# Side-chain requirements of a nanobody against a DUF3047 protein

A surface that mixes exposed hydrocarbon with charged groups and open backbone poses a chemical problem: a binder must cover the nonpolar side chains while replacing the hydrogen bonds that polar groups made with water. The site considered here, on a DUF3047 domain-containing protein from Pseudomonadota, was of this kind, with a helix of hydrophobic and basic residues beside largely polar loops.

Target sequence: MIATALLLAAAQGWVGRFTTPGPPPAPWRVVRIGKKAPPTRFRVTKLGGVTAMEAVAVKSMALLARPVTVDLAATPVLCWRWWIDAPVAAADMRSKRGDDYAARIYVAFDLPDSAMSRGTRFKLGIARRLFGSDVPDAALNYVWDNRHPVGTTLPSAYTDRARLIVAETGSTQAGRWVSERADVAADFGRAFGGVPGKLTQIAIASDTDNTGSSARAGFADLQFVGRDQRCPA

Starting nanobody: QLQLVESGGGLVQAGGSLRLSCTASGSVFLQGWFRQGPGKEREFVAVIVVAFGLTYYVDSVKGRFTISRDNAKNTLYLQMNSLKSEDTAVYYCAASQKLVSSDDYWGKGTRVTVSS

The two are predicted to dock like this:
Amino acid sequence: MIATALLLAAAQGWVGRFTTPGPPPAPWRVVRIGKKAPPTRFRVTKLGGVTAMEAVAVKSMALLARPVTVDLAATPVLCWRWWIDAPVAAADMRSKRGDDYAARIYVAFDLPDSAMSRGTRFKLGIARRLFGSDVPDAALNYVWDNRHPVGTTLPSAYTDRARLIVAETGSTQAGRWVSERADVAADFGRAFGGVPGKLTQIAIASDTDNTGSSARAGFADLQFVGRDQRCPA
Amino acid sequence: QLQLVESGGGLVQAGGSLRLSCTASGSVFLQGWFRQGPGKEREFVAVIVVAFGLTYYVDSVKGRFTISRDNAKNTLYLQMNSLKSEDTAVYYCAASQKLVSSDDYWGKGTRVTVSS
């Protein structure tokens, strides 16, 4: 019964359904980048009327990540819901010191070598020696920003291999669950050109270590769907 | 607007040594050396990851060249020993301000000539 339900959920494109209160369920794992800041705390709990993955950041940083197998030709659209108590007021998309968000979703890709210059591949090799083998060839970052309009897109202040995309903004929707829909395949093409590589991981985060602030976020109902499908929530 | 200024090039006999310097006008994440010999394409020589002190070299210079950095002076060095005529090139300092950048900064180069 449990194995059958997990297989059906995977066949329906579910990657993040959080129904059992407690620590993050398999295959989600906490990933730390650097060792200077304490890790953001993650748990499944009832938040704003929804049983969801809560993230609590107090001058902290961590990703909650999982491997995924997704055919972006068939199901290119990521659906999710998120909740924040407030945006990070000091966030600044253009600077390393301002690279904090109350809520962030990472989508990570592996690319064929032919899709990257030799210089890029060399520098990615250095990055993996420094930060581990989980450093992807490319990533999209969907953020809840403090002020920029939805759709605003910039390279990360840390690397040109990560693109920030504002999916939600400001405080108007704070304290409420917001449903989001992003065409990941199209967003990849705009960010990096060409057909998306192999999608390998998804992660959720709440980060406040660069600004020295606090945030509370919730994540729910992460699912990949077809372009003709509605998001379920 | 990041500026890189190389110095230390010159004429040297085979088997000799030179030290190149490159001063950066601002913060860098990677700093390194490339070279372009006569009729050749520009090739990687060595790089240092500034915050971590990690170094990488092309195989043809391993054991002969040493890259190092004086962080207080924001200056990169390349100590070149046991020089060969094949090391004759214009040596370029290069830097990146991000972990992986599509745009790098380059110095104007310093000429090294190794005579036999």

All structures were computer models, and effects on binding were predicted from them rather than measured. Residues were numbered sequentially along each chain, without an antibody scheme. Each variant was made from and compared with the working design, the best obtained up to that point.

## 1. K98S and L99F

Together, K98S and L99F decreased predicted affinity sharply. Binder K98 had lain along target A157, Y158 and T159 and formed a salt bridge with D160, while binder L99 had rested on target A127 and F131. The variant could not be placed reliably, so lost charge pairing and crowding by phenylalanine remained conjectures.

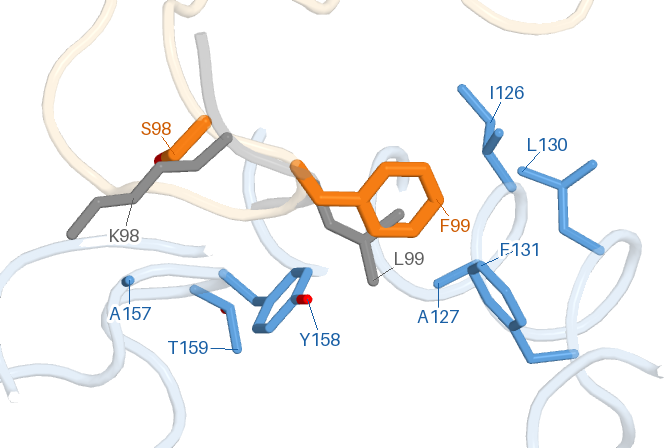
L99F and K98S near target A127, F131 and Y158, with old side chains gray, new ones orange and target residues blue. These views use one predicted model apiece and draw its polar contacts as dashes; the text counts only contacts that most of the models share.

## 2. Y56R, S96I and S102N

Combining Y56R, S96I and S102N also caused a large decrease in predicted affinity. Binder Y56 had contacted target I126 and R129, and the two serines had hydrogen-bonded to target K123 and D160, respectively. No dependable binding geometry emerged, although arginine might have repelled target R129, and isoleucine lacked a hydrogen-bonding side chain.

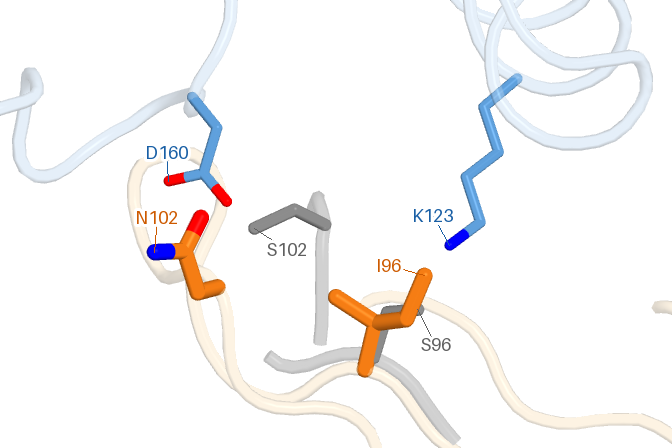
S102N and S96I beside target K123 and D160, with the variant laid onto the earlier design's pose.

## 3. F52Y and S96T

With F52Y and S96T, predicted affinity increased greatly, and the variant became the working design. The binder's ring at position 52 kept target F131 but exchanged L130 for G34 and K36, a loop that plausibly suited the more polar tyrosine. Binder F29 gained target K96 and Y158, and binder F44 gained target I126. This broader packing may have outweighed the loss of hydrogen bonds from binder positions 96 and 102 to target K123 and D160, though neither edit could be credited alone.

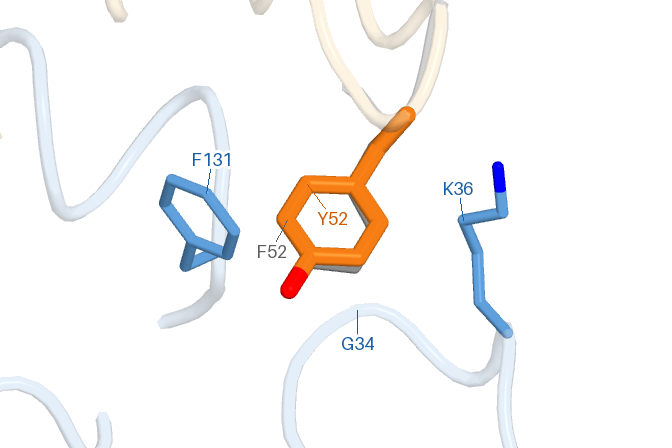
F52Y among target G34, K36 and F131, with the old binder laid onto the new pose.

## 4. F29L, Y52R and S102D

The edits F29L, Y52R and S102D decreased predicted affinity. Binder L29 only grazed target K96 and no longer reached Y158, while binder R52 gave up target F131 and merely brushed G34 and K35. Binder D102 kept the backbone hydrogen bond to target D160 but brought a like charge close to it. Lost aromatic packing was a plausible cause, with an uncertain contribution from repulsion.

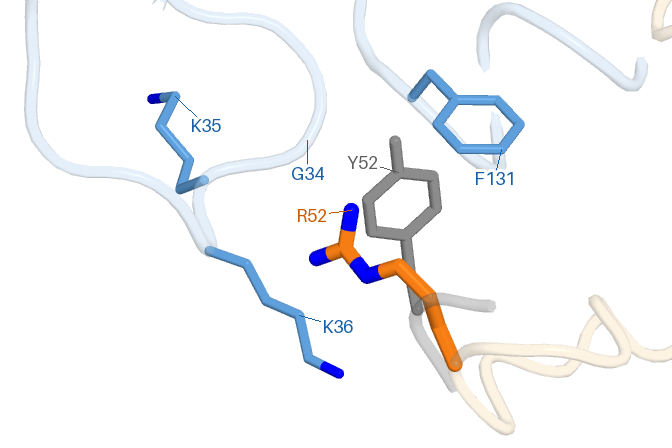
Y52R with target G34, K35, K36 and F131.

## 5. T55M, Q97S and K98L

When T55M, Q97S and K98L were introduced, predicted affinity decreased steeply. Binder L98 still lay against target Y158 and T159 but lacked lysine's contact with A157, hydrogen bond to the S156 backbone and salt bridge with D160. Binder S97 lost the backbone hydrogen bond to target K96, whereas position 55 had scarcely been engaged. Packing also changed elsewhere, with binder F29 disengaging and L30 meeting the target helix. The result suggested, without isolating it, a role for lysine's charged tip.

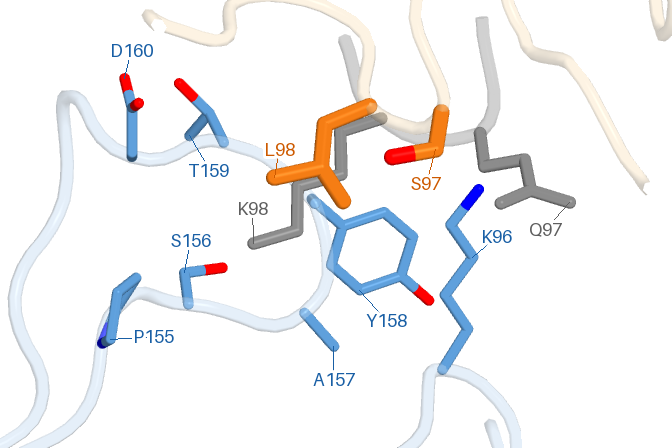
K98L and Q97S beside target K96 and the segment from P155 to D160.

## 6. A51R, L54Q and K98F

The variant carrying A51R, L54Q and K98F showed a large decrease in predicted affinity. Its placement was too uncertain to assign contacts. Phenylalanine could not have reproduced the polar bonds of binder K98, and glutamine replaced a leucine that had covered target L130 and F131. Arginine also added positive charge where the binder backbone had bonded to target K36. Any of these might have contributed.

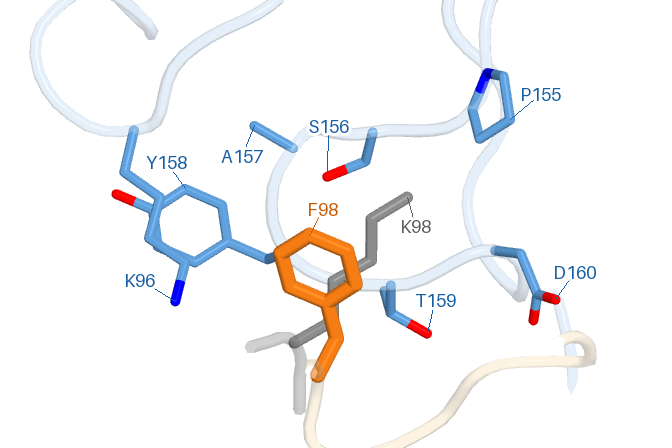
K98F with target K96 and residues P155 to D160.

## 7. V47Y and V49W

Enlarging two valines through V47Y and V49W strongly decreased predicted affinity. Both had touched target L130, but afterwards binder Y47 met target I126 and binder W49 kept only target F131. Binder Y52 also lost target F131, and binder L54 lost target L130. The large rings probably held their neighbours away from a helix that smaller side chains had fitted closely.

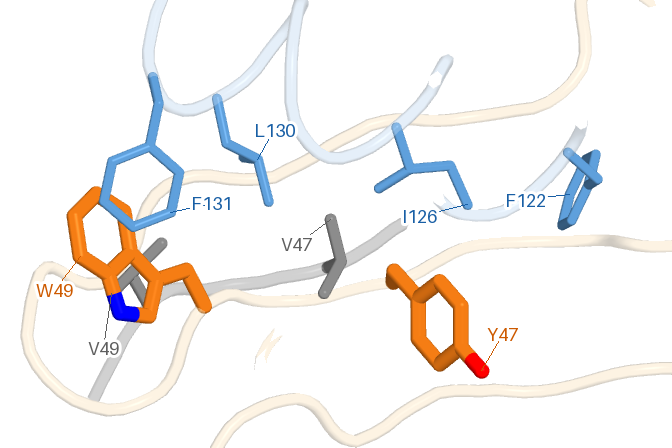
V49W and V47Y against target F122, I126, L130 and F131.

## 8. F29W, L54F and K98H

After F29W, L54F and K98H, predicted affinity decreased substantially. No trustworthy arrangement of the complex was obtained. Histidine, shorter than lysine and mostly neutral, was unlikely to preserve the salt bridge with target D160. The bulkier residues may also have fitted poorly where binder F29 had met target K96 and Y158, and binder L54 had met target L130 and F131.

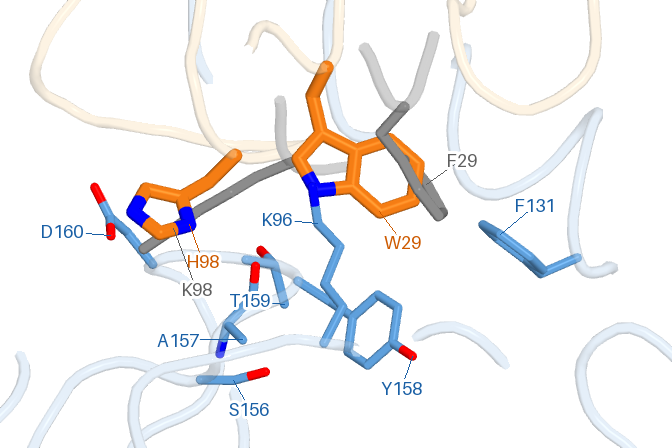
K98H and F29W near target K96, F131, Y158 and D160.

## 9. L30Y, Y56I and V100D

L30Y, Y56I and V100D jointly produced a severe decrease in predicted affinity. Binder V100 had nestled among target K123, L124 and R161 while pairing its backbone with that of D160. Binder Y56 had covered target I126, R129 and L130, and binder L30 had been marginal. Partly burying a carboxylate near target D160 could have been costly, but without a reliable structure the cause stayed unresolved.

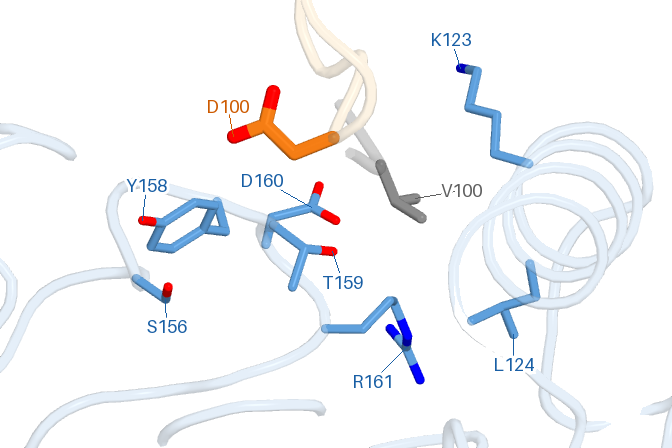
V100D among target K123, L124, D160 and R161.

## 10. F29V, Y52N and L99H

For F29V, Y52N and L99H, the decrease in predicted affinity was again large. Binder V29 and N52 made only glancing contacts in place of the former aromatic packing. Binder H99 retained target F131 and the backbone bond with Y158 but lost A127. The nanobody shifted and redistributed its contacts along the helix, suggesting that the original side chains had together helped set its position.

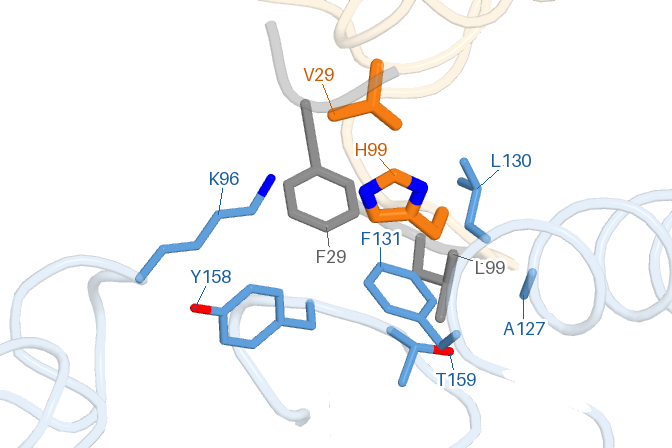
L99H and F29V near target K96, A127, F131 and Y158.

## 11. V49A, A51E and Q97K

V49A, A51E and Q97K increased predicted affinity, and all three entered the working design. Binder A49 kept target F131 but released L130, binder E51 lost the backbone bond to target K36, and binder K97 preserved the one to target K96. Elsewhere, binder F29 gained target F131, and target L130 exchanged binder Y56 for L30. The edited residues' own contacts did not explain the gain, although the smaller alanine may have let its neighbours settle closer.

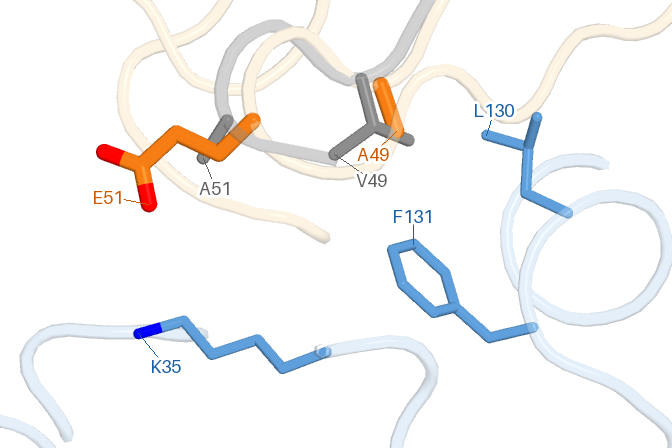
V49A and A51E with target K35, L130 and F131.

## 12. Q31M, T96S and S102P

Q31M, T96S and S102P left predicted affinity essentially unchanged and were not retained. Binder positions 31 and 96 had no persistent target partner before or after. Proline gave up the backbone hydrogen bond to target D160, only skimming that residue and K123, and binder L30 lost target L130. Those interactions therefore appeared dispensable in this setting.

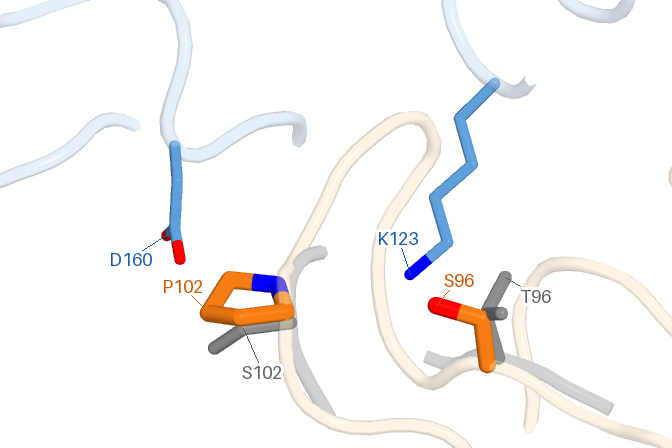
S102P and T96S near target K123 and D160.

## 13. A49V, Y52F and K97Q

The reversions A49V, Y52F and K97Q led to a decrease in predicted affinity. Binder V49 regained target L130, but binder F29 and L30 lost their respective contacts with target F131 and L130. Binder F52 held target F131 without G34, and the backbone bond from position 97 persisted. This mirrored variant 11 and supported, without proving, the idea that a small residue at position 49 left room for neighbouring packing.

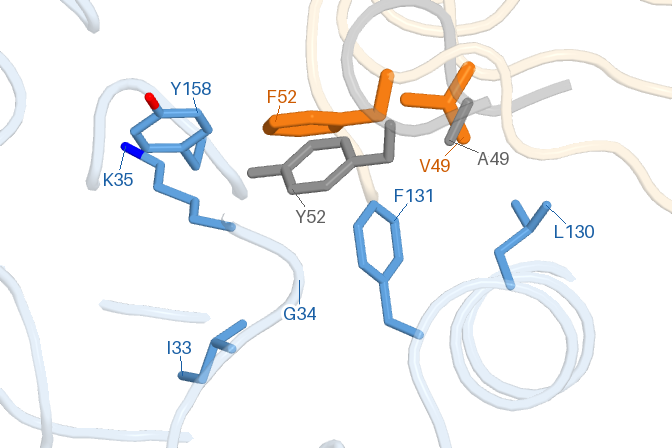
Y52F and A49V among target G34, L130, F131 and Y158.

## 14. Q31W, S102E and D103K

With Q31W, S102E and D103K, predicted affinity stayed about level, and the working design was kept. Binder W31 and K103, like their predecessors, made no lasting contact, while binder E102 maintained the backbone bond to target D160. Such changes in size and charge were probably tolerated because these side chains lay outside the packed interface.

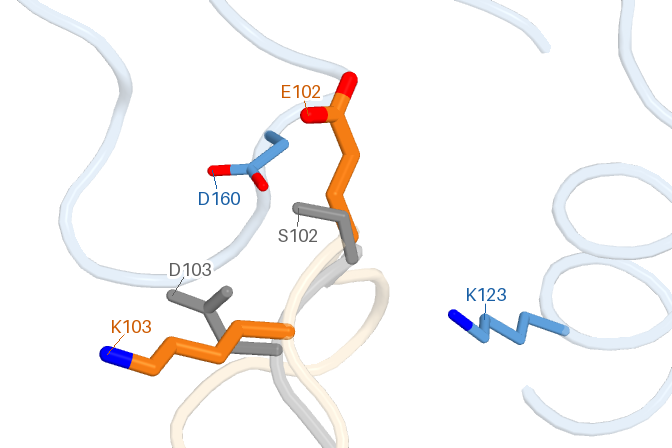
S102E and D103K beside target K123 and D160.

## 15. V100Y, S101Y and D104W

Introducing V100Y, S101Y and D104W decreased predicted affinity sharply. The tyrosines reached additional target residues and hydrogen-bonded to the backbone of target P136 and D137. However, binder positions 100 and 102 lost their backbone bonds to target D160. Target K123 lost its salt bridge with binder D104, and its hydrogen bond moved from binder position 101 to 102. The added surface apparently failed to compensate for disturbing these polar pairings.

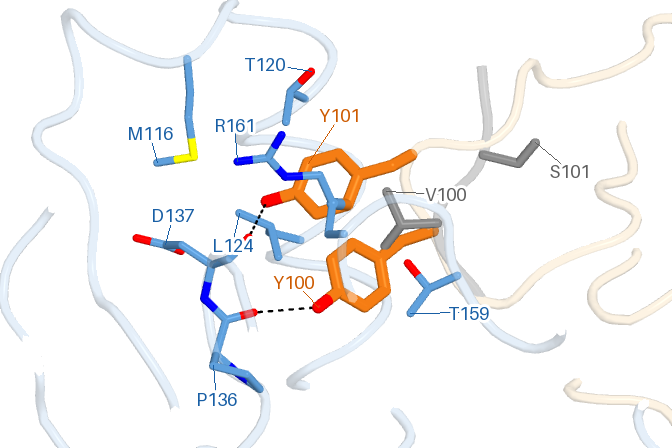
V100Y and S101Y near target T120, L124, P136, D137 and R161.

## 16. E51D and Y52F

The pair E51D and Y52F made no appreciable difference to predicted affinity and was not carried forward. Binder D51 gained a backbone hydrogen bond to target K36, and binder F52 kept target G34 and F131 while adding K36. The tyrosine hydroxyl thus seemed unnecessary, at least alongside D51, which cautioned against attributing the outcome of variant 13 to Y52F alone.

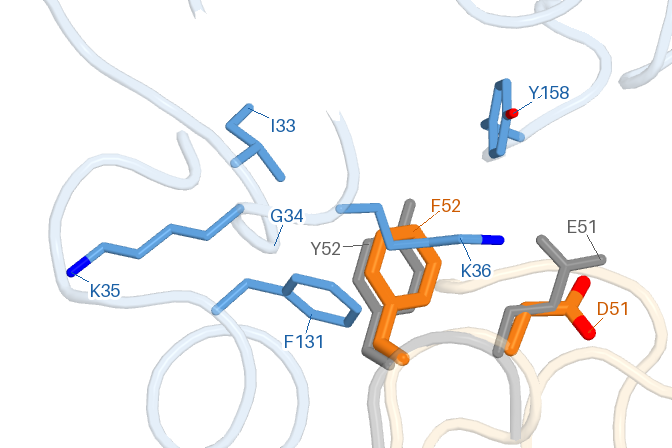
Y52F and E51D with target I33 to K36, F131 and Y158.

## 17. T96S, S102P and D103Y

Following T96S, S102P and D103Y, predicted affinity was much the same, so the working design stood. Binder positions 96 and 103 remained without stable partners. Binder P102 rested against target D160 instead of hydrogen-bonding to it, and binder L30 again lost target L130. As in variant 12, the edited positions appeared permissive.

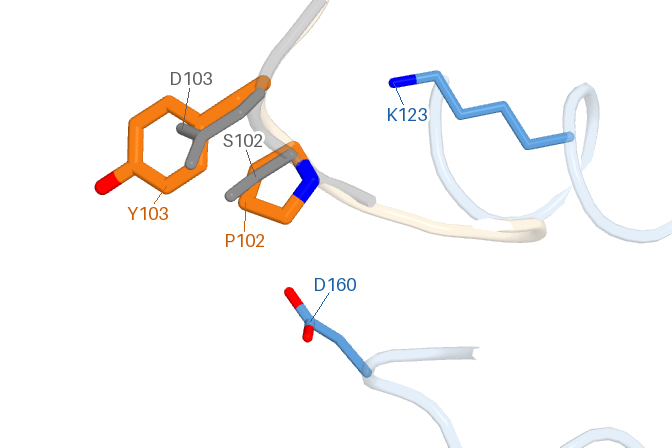
S102P and D103Y beside target K123 and D160.

## What the predictions favored

The best design overall was variant 11, which carried V49A, A51E, F52Y, S96T and Q97K. Its predicted affinity was far above that of the starting nanobody, and its interface was modelled with confidence.

Final sequence: QLQLVESGGGLVQAGGSLRLSCTASGSVFLQGWFRQGPGKEREFVAVIAVEYGLTYYVDSVKGRFTISRDNAKNTLYLQMNSLKSEDTAVYYCAATKKLVSSDDYWGKGTRVTVSS

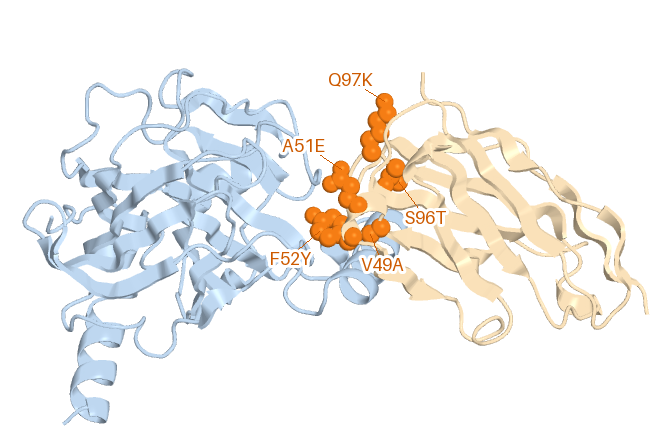
The final complex, with the target pale blue, the binder pale orange and side chains that differ from the start as orange spheres.

At the target loop around D160, the predictions favored keeping binder K98, L99 and V100. Lysine supplied a long packing surface and a charged tip, while the two aliphatic residues met the helix and paired their backbones with the loop. Binder S101 and D104 held target K123 nearby. Every variant that altered these positions showed a large decrease in predicted affinity, although each carried several edits.

Around target L130 and F131, the preferred binder had aromatic rings at positions 29 and 52, with tyrosine or phenylalanine acceptable at the latter, and modest aliphatic residues in V47, A49 and L54. Binder F34, F44 and Y56 covered the adjoining helix surface at target F122, I126 and R129.

Binder positions 31, 102 and 103 accepted varied side chains, and position 96 accepted serine or threonine. The predictions argued against combinations that removed the charge at binder position 98, placed large rings at 47 and 49, stripped the rings from 29 and 52, or put charge or bulk at 100, even where that bulk brought additional contacts.